Researcher: What is the starting design, and how does it sit? The target is an integron gene cassette protein from Alphaproteobacteria, possibly just one domain.

Target: MNRSQSNAVFSANVVAIPAASARLMVFEPCHGWREAVMNRLEELVRLEFGWDGYRGVPVTLENATFALRMLEAVCGPNAEAPQIVPGASGDLQIEWHSLKGDIELHVRGPNSVHAWRHLVGKVEDGDNLELTNDFSAVAAWVKEQTEPNLAPATAAA

Starting 66-residue minibinder: SLDGLRQALYSLLAFYPGMSPEDERAIREYLEHLTDDEEEIEAFLDRLSDYRLRRRIRRYWDEYGQ

Here is the predicted structure of the unmutated complex.
Amino acid sequence: MNRSQSNAVFSANVVAIPAASARLMVFEPCHGWREAVMNRLEELVRLEFGWDGYRGVPVTLENATFALRMLEAVCGPNAEAPQIVPGASGDLQIEWHSLKGDIELHVRGPNSVHAWRHLVGKVEDGDNLELTNDFSAVAAWVKEQTEPNLAPATAAA
Amino acid sequence: SLDGLRQALYSLLAFYPGMSPEDERAIREYLEHLTDDEEEIEAFLDRLSDYRLRRRIRRYWDEYGQ
């Protein structure tokens, strides 16, 4: 009569998130941008048709998924969470604005990204790149312009 | 096409962070009289006070307006 326990088996991969995960969450500020980004992308893929007052479509799942993977490659643990703005055609913009300048990424599709950054005091044209797979330049921009750190050694002079 | 430009401008009105009321009004007025005339596009862009917004709309024009 007590033998009906536990045979409806979940595989071990269903069990998940033990005390070790809780300890890692003590360092959550290092990964706070990821949760904010995921929540925002979920909102954007769920937009209604016509969200823009015209014929806007939601951000595509392909673009949202790619954007998250790209951000995992360009944001260090201390990176400021970007602002994310939908485009009308399933595309999106990812932006950082700080006292040092601006970074804007336009995700047109997976592996089709226009990257722009502007540094305060420089010409408005900024630096422009067309990127597919290697986002290391953007990672460097994000670290330089948006991470809280003391001025570089040169600025300390 | 102008239809793509129209869609892009509406998305800015919905989600562009920190758009001033003056810039919003300029975009809405341009949308009422949407045109592919380059002189009118330049005049419209000159009304915008936010240079990032101008840059973004210029890129949309290059991508969708021609």
């Amino acid at each position: 009569m007590n033998r009906s326990q536990s045979n409806a088996v979940f595989s071990a991969n269903v069990v998940a998130i033990p005390a070790a995960s809780a300890r890692l969450m003590v360092f959550e500020p290092c990964h706070g941008w990821r949760e904010a980004v995921m929540n925002r992308l979920e909102e954007l893929v769920r937009l209604e048709f016509g969200w823009d007052g015209y014929r806007g479509v939601p951000v595509t799942l392909e673009n949202a998924t790619f954007a998250l993977r790209m951000l995992e490659a360009v944001c260090g643990p201390n990176a400021e969470a970007p602002q994310i703005v939908p485009g009308a055609s399933g595309d999106l913009q990812i932006e950082w604005h700080s006292l040092k300048g601006d970074i804007e990424l336009h995700v047109r599709g997976p592996n089709s990204v226009h990257a722009w950054r502007h540094l305060v005091g420089k010409v408005e044209d900024g630096d422009n790149l067309e990127l597919t797979n290697d986002f290391s330049a953007v990672a460097a921009w994000v670290k330089e312009q948006t991470e809280p750190n003391l001025a570089p050694a040169t600025a300390a002079a | 096409s102008l239809d793509g430009l129209r869609q892009a401008l509406y998305s800015l009105l919905a989600f562009y962070p920190g758009m001033s009321p003056e810039d919003e009004r300029a975009i809405r007025e341009y949308l009422e009289h949407l045109t592919d005339d380059e002189e009118e596009i330049e005049a419209f862009l000159d009304r915008l006070s936010d240079y990032r917004l101008r840059r973004r709309i210029r890129r949309y024009w290059d991508e969708y307006g021609q």

Modeller: It has no reliable placement on the target. Every structure and binding change here is a computed prediction, not a measurement.

Researcher: Is S11A+R59Y deleterious to binding?

Modeller: No, it is predicted to be highly advantageous, and becomes the template, our best design so far. A defined pose appears. In helix 1, binder A11 rests against target W51 and A88, a nonpolar patch that plausibly suits a methyl better than a hydroxyl. In helix 4, binder Y59 lies against target H106 and H114 and hydrogen-bonds to H106 and R108. Either mutation could be responsible.

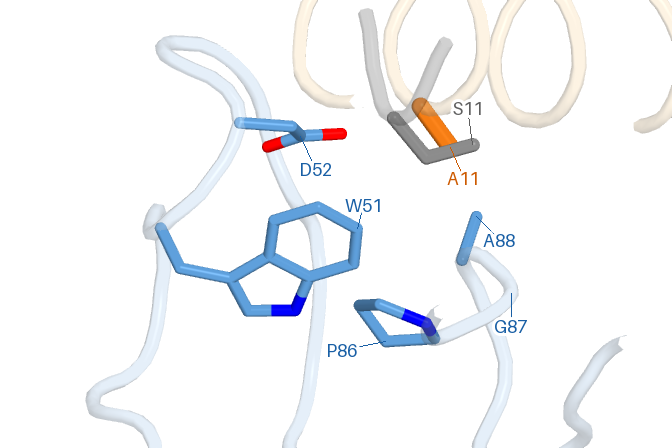
S11A near target W51, D52 and A88, with the old side chain gray, the new one orange and target residues blue. Here and below, any dashes link polar atoms that lie close in one sampled model; the description keeps to bonds found in a majority of the models.

Researcher: I only want variants that improve binding. Does F15Y+Y30F qualify?

Modeller: It qualifies; predicted binding goes up, and both mutations enter the template. Binder F15 touched target V85, and tyrosine reaches P86 too, which may help. Binder position 30, in helix 2, makes no lasting contact either way. Elsewhere, binder E63 no longer sits near the like-charged target E130, while binder Y51 loses a hydrogen bond to target D102.

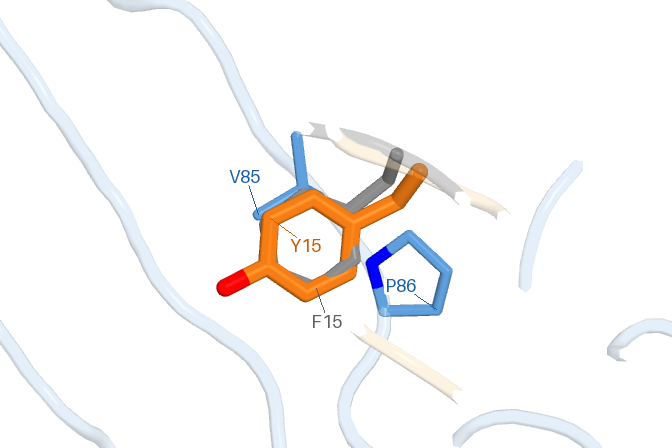
F15Y with target V85 and P86.

Researcher: Is binding diminished in the A8F+R55Y variant?

Modeller: Yes, predicted binding is greatly diminished, with no dependable pose left. Binder R55 formed a salt bridge with target E104 and leaned on W116; tyrosine cannot supply that charge. Binder A8 only grazed target A88, and a phenyl ring may not fit there.

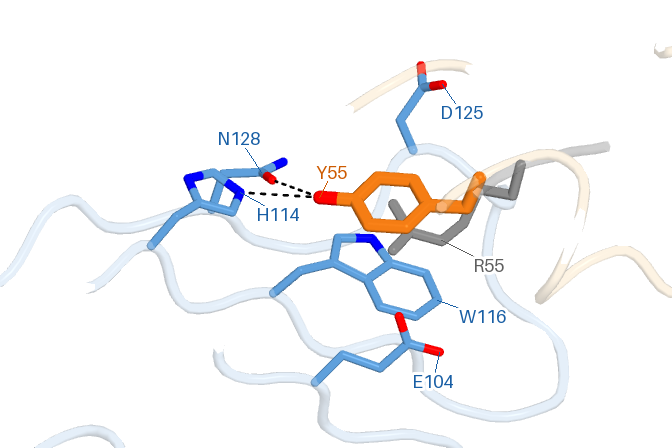
R55Y with target E104, H114 and W116.

Researcher: I'm thinking about Y10F+E63K. Worth it?

Modeller: Probably not; binding is predicted to fall. Binder position 10 stays against target Y54 without its hydroxyl. Binder E63, however, paired with target R108, and lysine turns that attraction into a meeting of positive charges, the likelier cause.

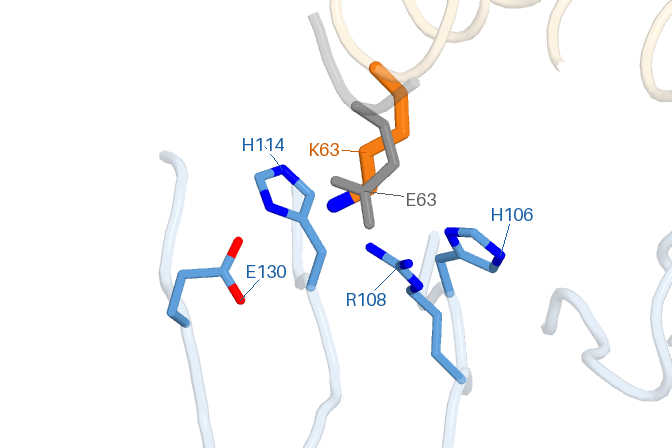
E63K with target H106, R108 and E130.

Researcher: Would Y10I+R52S bind less well than the template?

Modeller: Yes, far less well in the prediction, and its placement becomes uncertain. Isoleucine removes the binder ring that lay on target Y54. Serine is probably too short to replace binder R52, which lay along target H97 and hydrogen-bonded to it. Either loss could matter.

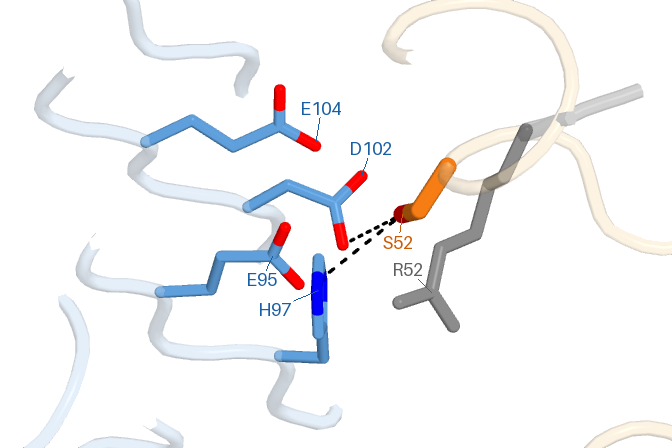
R52S with target H97, D102 and E104.

Researcher: Does Y10F+P17A harm binding?

Modeller: Yes, the predicted harm is large. The binder adopts a different pose, where F10 no longer holds target Y54. Binder position 17 is in a loop and has no stable contact before or after. Since F10 kept its contact in the earlier trial, losing the proline's rigidity may contribute.

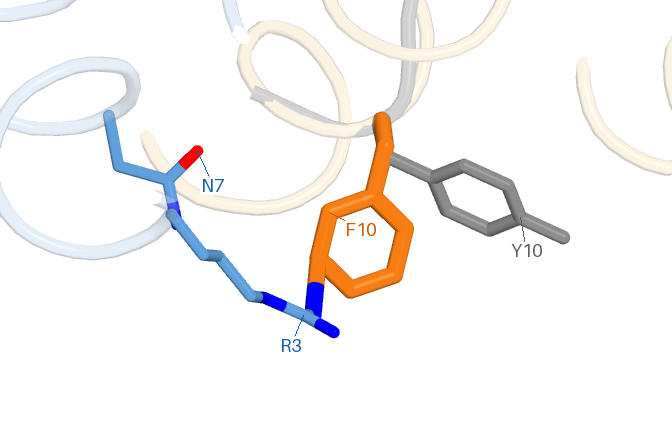
Y10F near target R3 and N7, with the earlier binder overlaid on the variant's pose.

Researcher: Does A8F+Y60W make the cut as an improvement?

Modeller: It doesn't; predicted binding drops steeply. Binder A8 brushed target A88 and binder Y60 brushed target Q93, and neither larger ring keeps a lasting contact. New hydrogen bonds, from binder Q7 to the backbone of target R55 and from binder Y51 to target D102, don't rescue it. Both A8F variants fare badly, suggesting that bulk there is unwelcome.

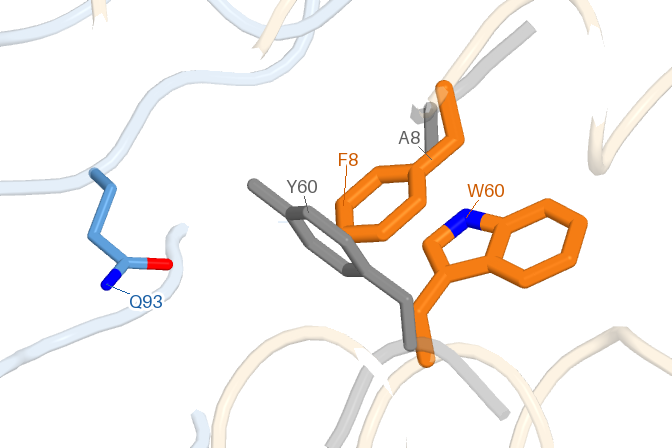
Y60W and A8F, with target Q93.

Researcher: Does D3E+Y51K weaken binding?

Modeller: No, predicted binding is enhanced, and this becomes the template. Binder E3 keeps the aspartate's salt bridge to target R55 and adds a hydrogen bond to target Y54, perhaps through its longer reach. Binder Y51 rested on target E124, whereas K51 has no settled partner here. Binder Y64 gains a hydrogen bond to target D91, and binder R52 loses its bond to target H97. The credit can't be divided.

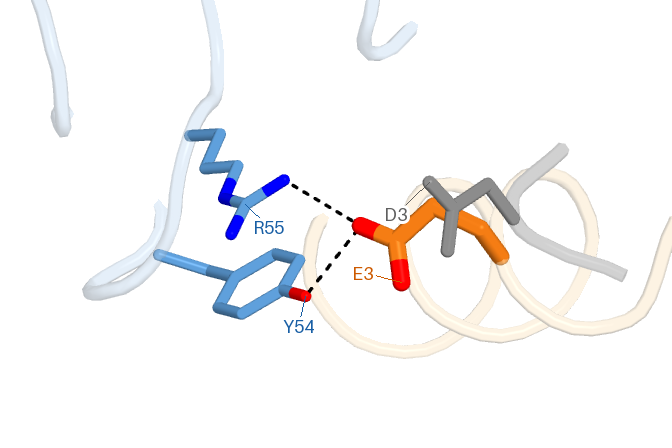
D3E with target Y54 and R55.

Researcher: Is Y15M+R55V worth trying?

Modeller: Probably not; a large fall in binding is predicted. Binder M15 retains target V85 and P86 and adds W51. Binder V55 still touches target W116 but cannot form the salt bridge to E104. Binder R52 takes over E104 and regains its hydrogen bond to target H97, apparently without making up for the lost charge or aromatic ring.

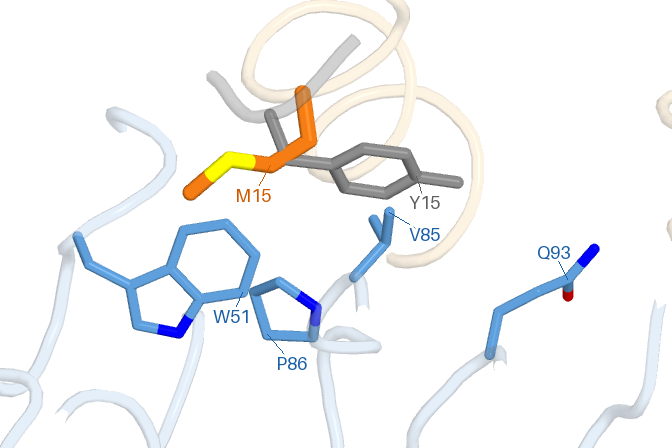
Y15M with target W51, V85 and P86.

Researcher: Would R55V+E63Q bind less well than the template?

Modeller: Yes, less well, as modelled. Binder V55 again keeps target W116 and gives up E104 to binder R52. Neutral binder Q63 only skims target R108, where glutamate formed a salt bridge. Losing these charge pairs is a plausible cause, though binder Y64 also lets go of target D91.

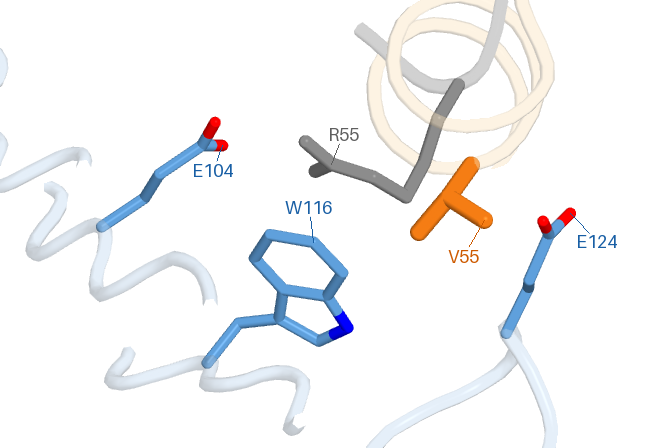
R55V with target E104, W116 and E124.

Researcher: Is A11K+Y59R deleterious?

Modeller: Yes, severely so in the prediction, which finds no convincing pose. Lysine puts a long, charged chain where binder A11 fitted against target W51 and A88. Arginine removes the binder ring that covered target H106 and H114, and may be repelled by nearby target R108.

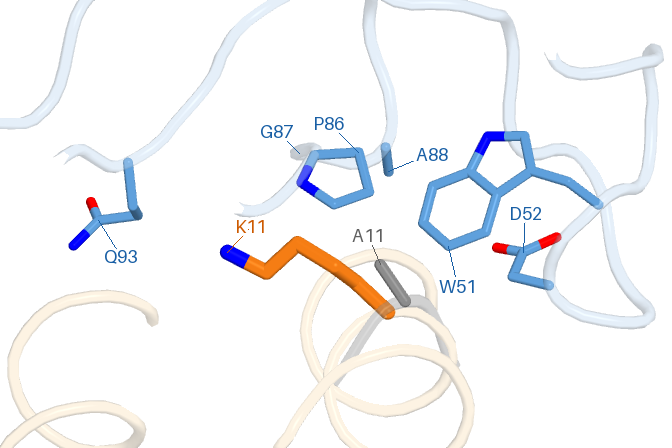
A11K near target W51, D52 and A88, with the variant overlaid on the template's pose.

Researcher: Does Y15M+Y16F qualify as a gain?

Modeller: It doesn't; predicted binding goes far down and the pose becomes unreliable. Binder Y15 covered target V85 and P86, while the loop residue Y16 had no regular partner. Both Y15M variants do poorly, hinting that a rigid ring serves better than a flexible chain, though neither isolates the mutation.

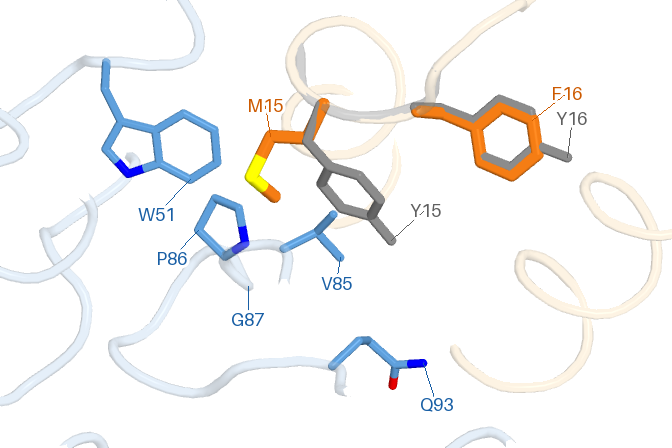
Y15M and Y16F near target W51, V85 and P86, with the variant overlaid on the template's pose.

Researcher: Is binding diminished with L12I+G65I?

Modeller: No, it is predicted to be enhanced, and both mutations join the template. Neither binder position, in helices 1 and 4 respectively, consistently touches the target before or after. Binder Y60 now settles against target H106, while binder Y64 loses its hydrogen bond to target D91. These contacts don't clearly explain the gain.

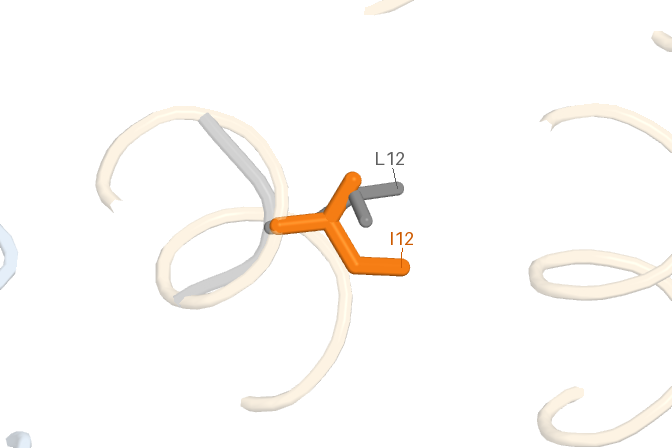
L12I, with no target residue close enough to draw.

Researcher: What about R56E+E63F? Worth it?

Modeller: Probably not; binding is predicted to fall sharply, with no trustworthy placement. Binder R56 lay on target Q93 and bridged to E95 and E104, so glutamate would put a negative charge among acids. Phenylalanine also removes the charge that paired binder E63 with target R108.

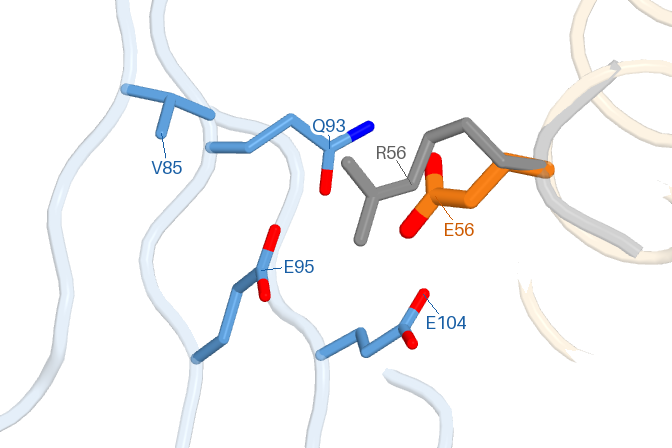
R56E near target Q93, E95 and E104, with the variant overlaid on the template's pose.

Researcher: Would Y10H+M19L bind less well than the template?

Modeller: No, it is expected to bind about as well, and the template stays. Binder H10 lies on target Y54 as tyrosine did, suggesting that another flat, polar ring can serve. Binder position 19, in a loop, stays off the interface. Binder Y60 loses its packing against target H106 at no evident cost.

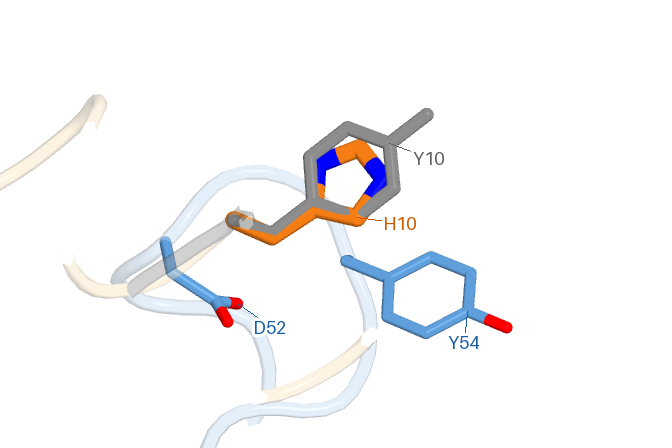
Y10H with target D52 and Y54.

Researcher: Is A8G+E63D detrimental to binding?

Modeller: Yes, strongly, according to the prediction. Binder G8 loses the light touch on target A88. Binder D63 keeps the salt bridge to target R108 and adds a hydrogen bond to H106, but binder Y59 and Y60 both lose hold of that histidine. The shorter acid may disturb this cluster, or glycine may loosen helix 1.

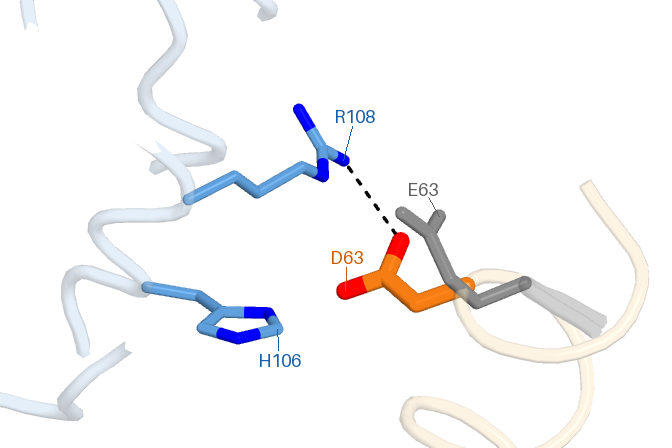
E63D with target H106 and R108.

Researcher: Does Q7G+A8S count as an improvement?

Modeller: It doesn't; predicted binding is flat, so the template is kept. Binder Q7 lay on target Y54 and hydrogen-bonded to S89, whereas glycine only grazes D52, Y54 and A88. Binder S8 brushes target A88 as alanine did. Binder Y10 picks up target D52, and binder E3 loses its packing on target Y54 and its salt bridge to target R55. This edge of the interface seems adaptable.

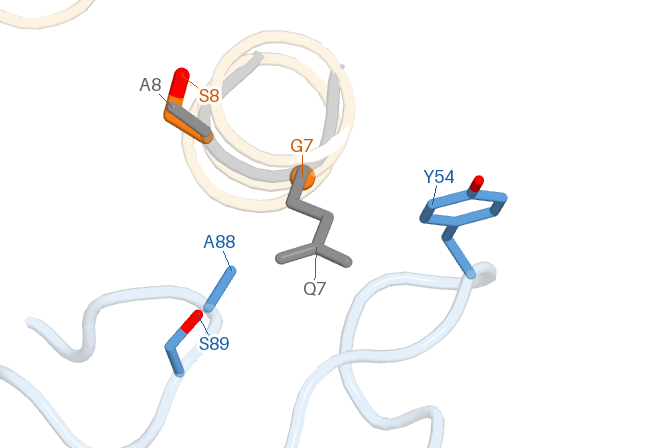
Q7G and A8S with target Y54, A88 and S89.

Researcher: Does Y10V+R56I reduce binding?

Modeller: Yes, predicted binding is much reduced, and no credible pose remains. Valine removes the binder ring from target Y54, and isoleucine cannot reproduce binder R56's salt bridges to target E95 and E104. Either could account for it.

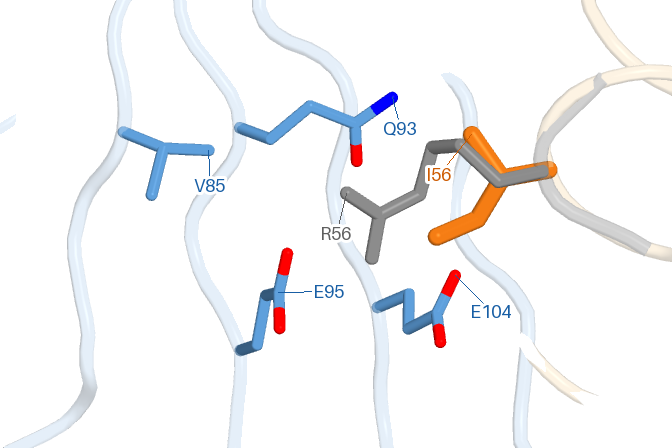
R56I near target Q93, E95 and E104, with the variant overlaid on the template's pose.

Researcher: Which design comes out best overall?

Modeller: The one carrying D3E+S11A+L12I+F15Y+Y30F+Y51K+R59Y+G65I. It has a confidently modelled interface and is predicted to bind far better than the start.

Its sequence is: SLEGLRQALYAILAYYPGMSPEDERAIREFLEHLTDDEEEIEAFLDRLSDKRLRRRIRYYWDEYIQ

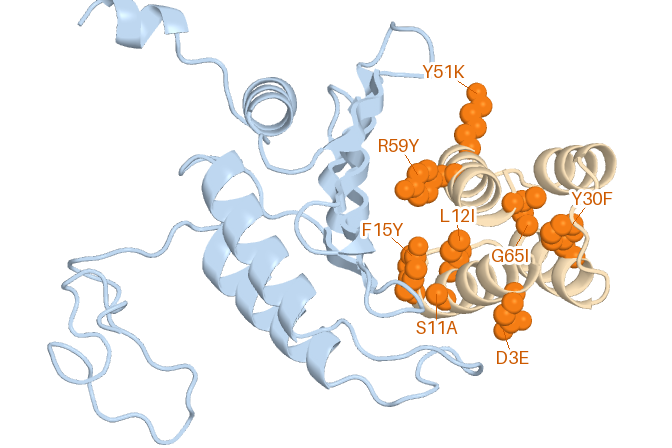
The final complex, with the target pale blue, the binder pale orange and side chains that differ from the start as orange spheres.

Researcher: So what does this target want from a binder?

Modeller: The predictions favor two helices with different jobs, although mutations came in pairs, so each position's preference is an inference.

Helix 1 mainly covers the target's loops. It favors a ring at binder position 10, tyrosine or histidine, against target Y54; alanine at 11 against target W51 and A88; and tyrosine at 15 over target V85 and P86. Position 8 suits a small side chain, alanine or serine. Binder E3 and Q7 add polar contacts that appear more dispensable.

Helix 4 mainly matches the charges on the target's strands. Binder R52, R55 and R56 meet the acidic patch of target D102, E104 and E95, and in the final model binder K51 pairs with target E124. Further along, the predictions favor binder Y59 against target H106 and H114, binder Y60 beside target Q93 and H106, and glutamate at binder position 63 opposite target R108.

They argue against removing those arginines, replacing E63 even with aspartate, or setting like charges face to face. Phenylalanine or glycine at binder position 8, branched aliphatic residues at 10, lysine at 11 and methionine at 15 also appear only in variants predicted to bind much worse.